# Side-chain replacements in a minibinder against an Aristolochia Bet v I family protein

The target was a Bet v I/major latex protein domain-containing protein from Aristolochia. Its site was a largely hydrophobic surface formed by helical, strand and loop residues, with a few charged and polar side chains alongside.

Target sequence: MHGHLVSDLEIRAPAERVWECYSTLELTDVVRHFLAPFVEKIDVVQGDGKAGTILDITFVEGTPGVRHYQEKFIVVDDATRVKTADAIQGGYHELGFALYRVTFQILDKDADSCIVKSTIDYEIDDDKASNASFVSTAVLDILGRAVEQHIAQKKLETAA

Starting binder, a helical design of 82 residues: SASKKISPEKARRAIELLERVERSSDPEEIKRLIREIRRIAREHPEIVDLADSMMMVADNPKYRFVKIELIKEAIKILQRLQ

In the starting model, binder helix 4 lay against target Phe34, Phe38 and the helical stretch from Ala138 to Gln149, while helix 3 reached target Pro37, Phe38 and Pro64. Every structure here was computed, and every verdict on binding came from a prediction of the interface rather than a measurement. Each trial was compared with the parent sequence, meaning the best design up to that point.

1. Binder phenylalanine 65 was changed to leucine. From helix 4, its ring had rested against target Phe34, Ile142, Arg145, Ala146 and Gln149. The modelled interface deteriorated sharply, and the binder could no longer be placed with confidence. Leucine is also hydrophobic, so the site probably needed the size or flat face of the ring as well.

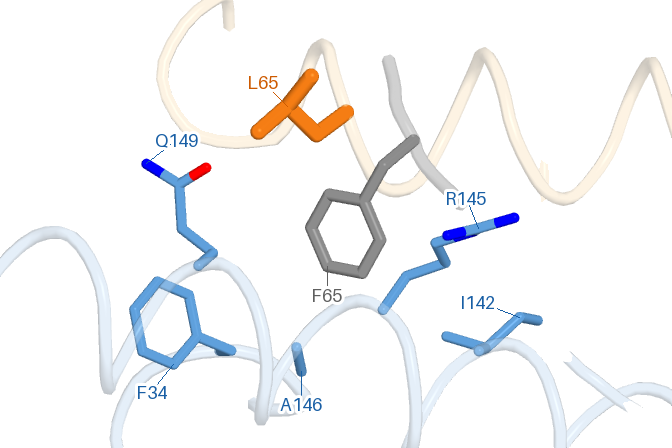
Binder phenylalanine 65 (gray) to leucine (orange), with target Phe34, Ile142, Arg145, Ala146 and Gln149 in blue. Throughout, dashed lines are the polar contacts of just the one model drawn; the text goes by what most predictions agree on, which may be fewer bonds.

2. In binder helix 3, the replacement was methionine 56 to phenylalanine. The methionine had only grazed target Pro37, Phe38 and Val60. Predicted affinity was much lower. The new ring did settle against target Pro37, but a rigid aromatic group may have fitted this spot less well than a flexible chain.

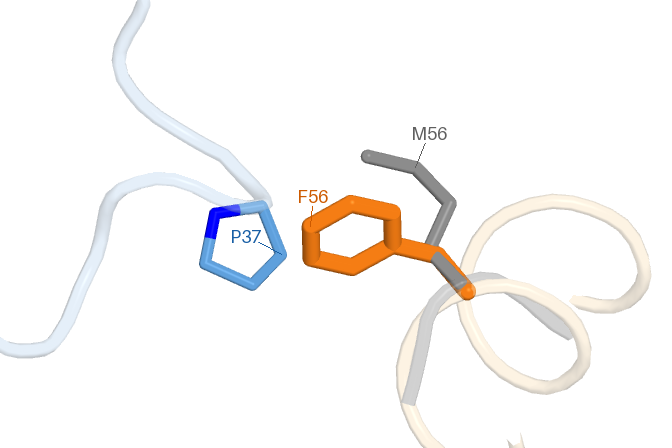
Binder methionine 56 to phenylalanine beside target Pro37, with the parent overlaid on the new pose.

3. Valine 66, in binder helix 4, was changed to aspartate. It had been in contact with target Phe38 and Ile142. The calculation strongly disfavored the replacement and gave no reliable binding geometry. A likely reason is the cost of stripping water from a carboxylate between nonpolar side chains.

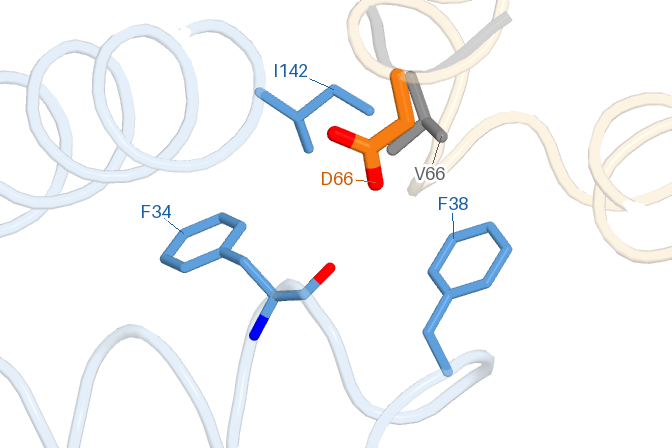
Binder valine 66 to aspartate, overlaid on the parent pose, with target Phe34, Phe38 and Ile142.

4. This trial took binder methionine 56, with its glancing contacts to target Pro37, Phe38 and Val60, to tyrosine. The predicted effect was strongly negative. Tyrosine leaned on target Pro37 as phenylalanine had, which suggests that the ring itself was the difficulty and a hydroxyl could not make up for it.

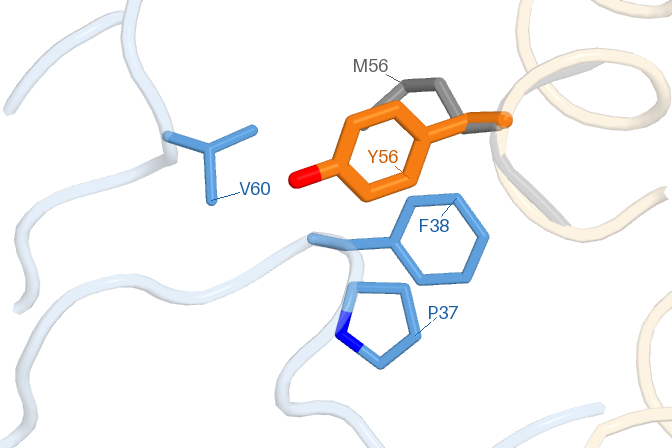
Binder methionine 56 to tyrosine, with target Pro37, Phe38 and Val60.

5. Binder leucine 70, which sat in helix 4 against target Ile142, was changed to lysine. Predicted affinity fell far below that of the parent sequence, and no dependable pose emerged. The replacement presumably brought a charge onto a hydrophobic surface that offered it no partner.

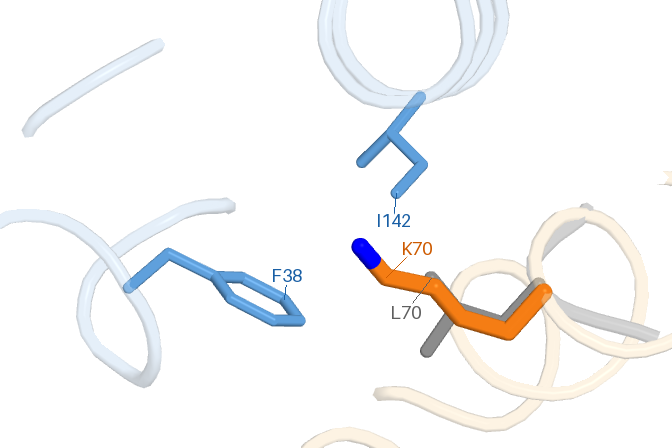
Binder leucine 70 to lysine, with target Phe38 and Ile142.

6. Glutamate 69 of binder helix 4 was changed to glutamine. It had touched target Asp141, Ile142 and Arg145, forming a salt bridge with the arginine while lying close to the like charge of the aspartate. The modelled interface deteriorated greatly, leaving the binder's position uncertain. Since glutamine keeps roughly the same shape without the charge, the attraction to Arg145 probably outweighed any repulsion from Asp141.

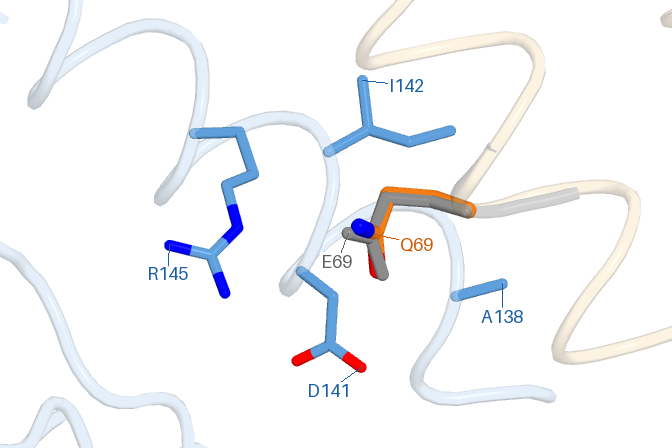
Binder glutamate 69 to glutamine, overlaid on the parent pose, with target Ala138, Asp141, Ile142 and Arg145.

7. In the binder loop before helix 4, tyrosine 63 was changed to phenylalanine. The tyrosine had lain against target Phe34 and Pro37. The predicted effect was negative. Phenylalanine kept both partners, so the contacts did not explain why the hydroxyl was preferred.

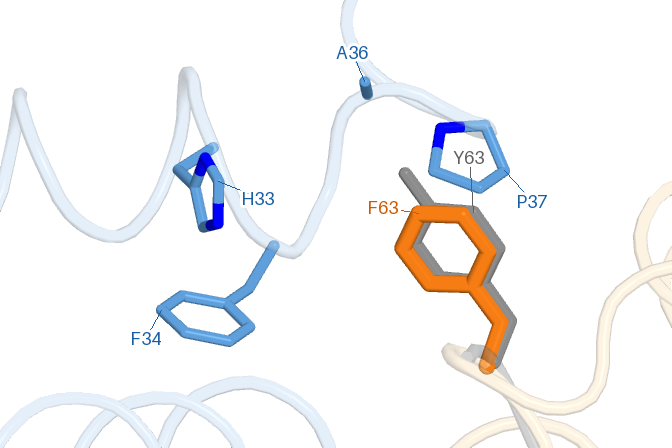
Binder tyrosine 63 to phenylalanine, with target His33, Phe34, Ala36 and Pro37.

8. Binder valine 66, the neighbor of target Phe38 and Ile142, was changed to histidine. This was heavily disfavored by the calculation, which found no convincing arrangement of the complex. Histidine is both larger and more polar than valine, and either property could have been costly in a close hydrophobic contact.

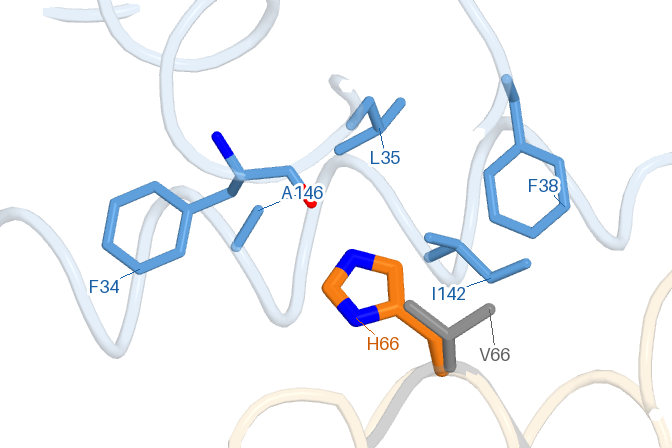
Binder valine 66 to histidine, overlaid on the parent pose, with target Phe34, Leu35, Phe38, Ile142 and Ala146.

9. The replacement here was binder phenylalanine 65 to glutamine, at the ring that spanned target Phe34 and the helical face from Ile142 to Gln149. Predicted affinity dropped steeply, and new contacts could not be assigned reliably. A flexible polar amide was probably a poor substitute for a broad nonpolar surface.

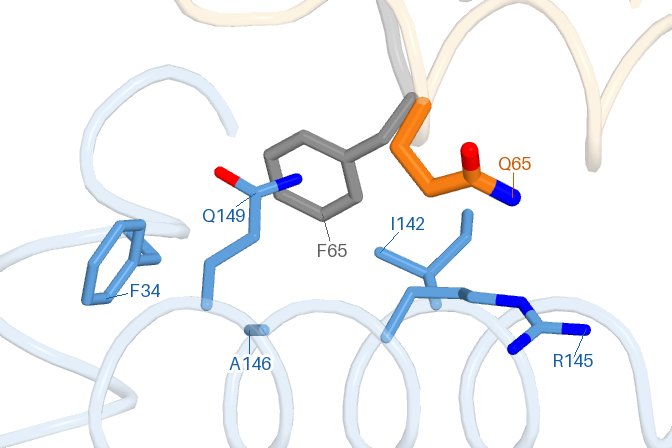
Binder phenylalanine 65 to glutamine, overlaid on the parent pose, with target Phe34, Ile142, Arg145, Ala146 and Gln149.

10. Farther along binder helix 4, lysine 76 was changed to methionine. The lysine had made no persistent contact with the target. The calculation disfavored the change. Methionine made no lasting contact either, so direct interactions with the target did not account for the result.

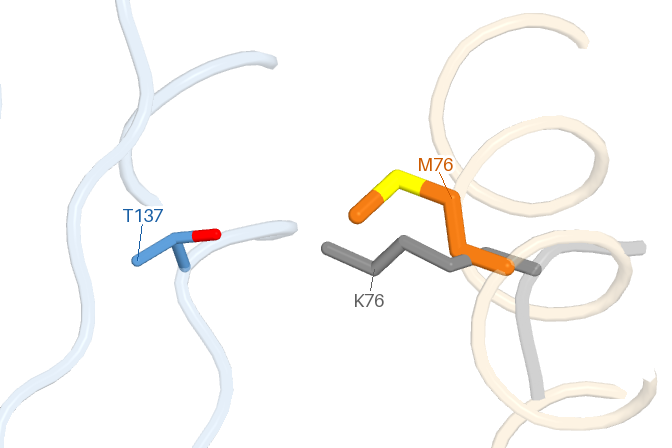
Binder lysine 76 to methionine, with target Thr137.

11. Binder leucine 70, resting on target Ile142, was changed to tryptophan. The predicted effect was large and negative, with no well-defined pose. The indole may simply have been too bulky. Taken with the lysine result, this pointed to a need for a nonpolar side chain of moderate size.

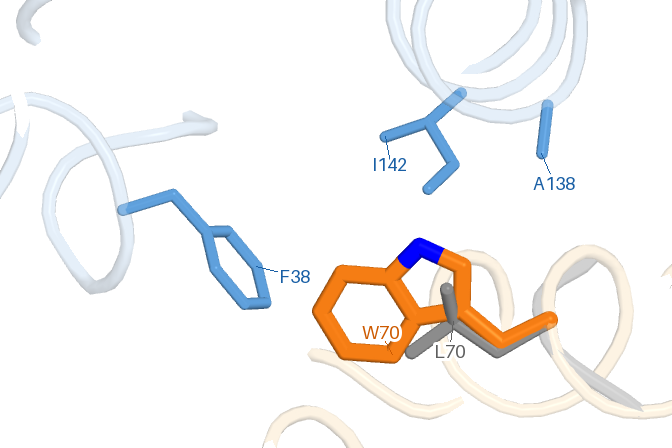
Binder leucine 70 to tryptophan, overlaid on the parent pose, with target Phe38, Ala138 and Ile142.

12. Binder phenylalanine 65 was changed to proline, where the ring had met target Phe34, Ile142, Arg145, Ala146 and Gln149. The modelled interface deteriorated severely, and the binder had no trustworthy placement. Like leucine and glutamine, proline removed the aromatic surface, the likeliest shared cause, and it may also have disturbed the backbone of helix 4.

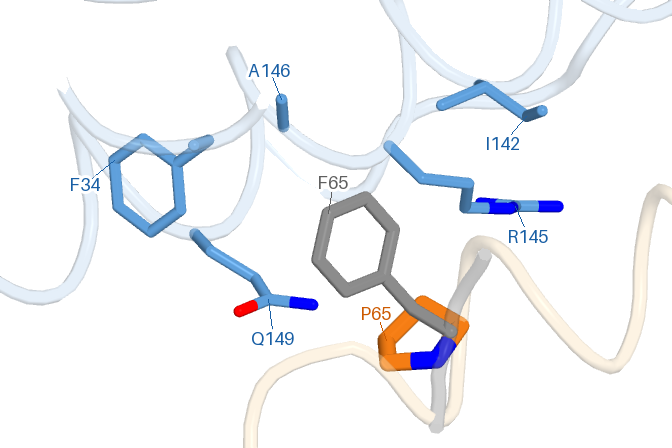
Binder phenylalanine 65 to proline, overlaid on the parent pose, with target Phe34, Ile142, Arg145, Ala146 and Gln149.

13. Binder valine 66, in contact with target Phe38 and Ile142, was changed to alanine. The modelled interface improved greatly, and this variant became the parent sequence. Alanine kept both partners, and new contacts appeared along helix 3, where binder Pro45 met target Ser133 and binder Met56 met target Thr63. The smaller side chain may have let the binder settle closer, without the polarity of aspartate or histidine. Alanine also suits a helix better than β-branched valine does.

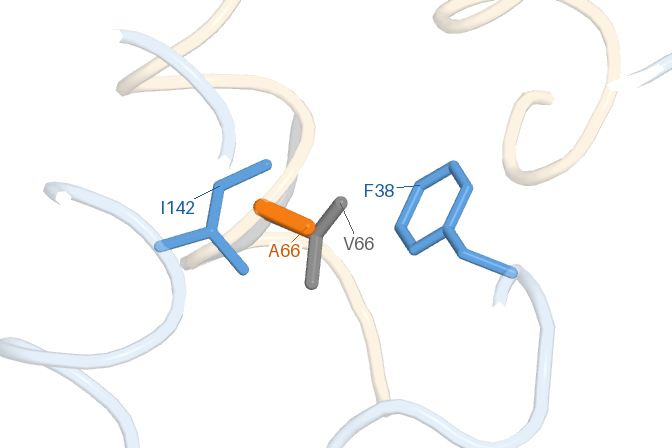
Binder valine 66 to alanine, with target Phe38 and Ile142.

14. With Ala66 in place, binder isoleucine 30 was changed to lysine. This helix 2 residue had no stable contact with the target. Predicted affinity was lower, and isoleucine was retained. Lysine did not engage the target either, but the contacts of binder Pro45 with target Ser133 and binder Met56 with target Thr63 disappeared. The effect may have been indirect, passed through the packing of the binder's own helices.

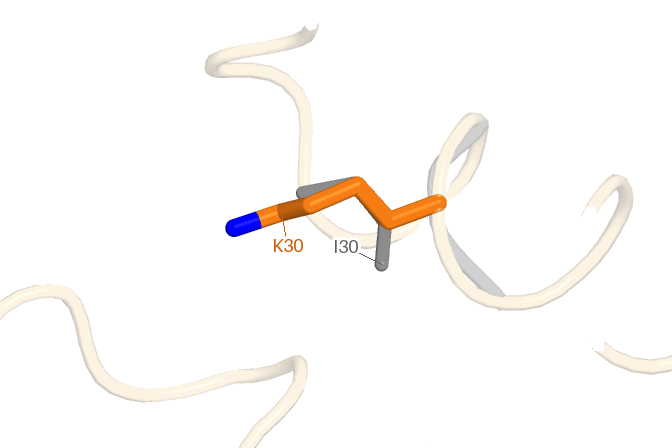
Binder isoleucine 30 to lysine, with no target residue near enough to be shown.

15. Again in the Ala66 parent sequence, serine 53 of binder helix 3 was changed to methionine. The serine had only brushed target Phe38 and Pro64. The calculation favored this replacement, and it was kept. Methionine made fuller contact with both residues and also reached target Val139, so its long nonpolar chain probably filled hydrophobic space that serine had left open.

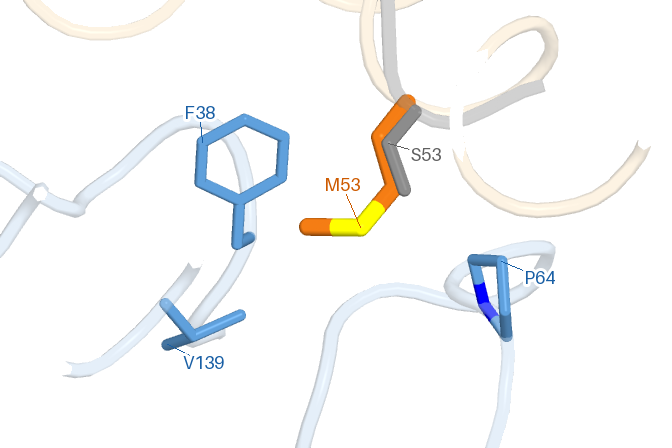
Binder serine 53 to methionine, with target Phe38, Pro64 and Val139.

The best design overall carried valine 66 to alanine and serine 53 to methionine. Its interface was predicted with confidence and was strongly favored over that of the starting binder.

Final sequence: SASKKISPEKARRAIELLERVERSSDPEEIKRLIREIRRIAREHPEIVDLADMMMMVADNPKYRFAKIELIKEAIKILQRLQ

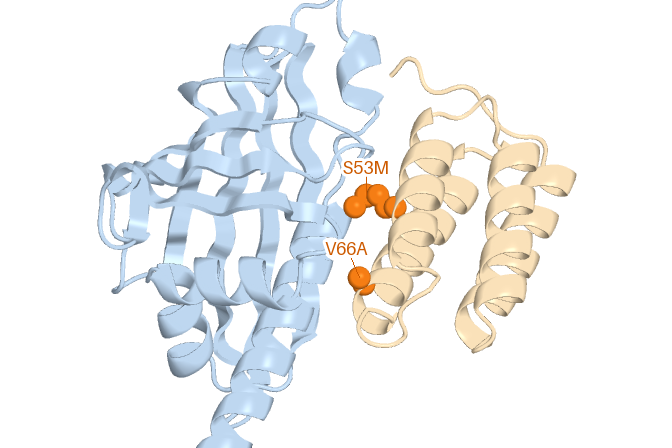
The whole final complex, with the target in pale blue, the binder in pale orange and the replaced side chains, Met53 and Ala66, as orange spheres.

Against this target, the predictions favored a binder that covered the hydrophobic surface around target Phe38 with side chains of closely matched size. On binder helix 4, that meant phenylalanine at 65 against target Phe34, Arg145, Ala146 and Gln149, a small alanine at 66 against Phe38, and a medium-sized leucine at 70 against Phe38 and Ile142. Negatively charged glutamate was preferred at binder position 69 beside target Arg145, although the final model showed them touching without a clear salt bridge.

On binder helix 3, the predictions favored flexible, nonpolar methionine at 53, reaching target Phe38, Pro64 and Val139, and at 56, which ended up against target Phe38, Val60, Gly62 and Thr63. Tyrosine was preferred to phenylalanine at binder position 63, next to target Pro37. The calculations argued against removing the binder's ring at 65, putting charged or bulky groups at 66 or 70, neutralizing 69, or placing an aromatic ring at 56. They also favored keeping binder Ile30 and Lys76, even though neither held a steady contact with the target.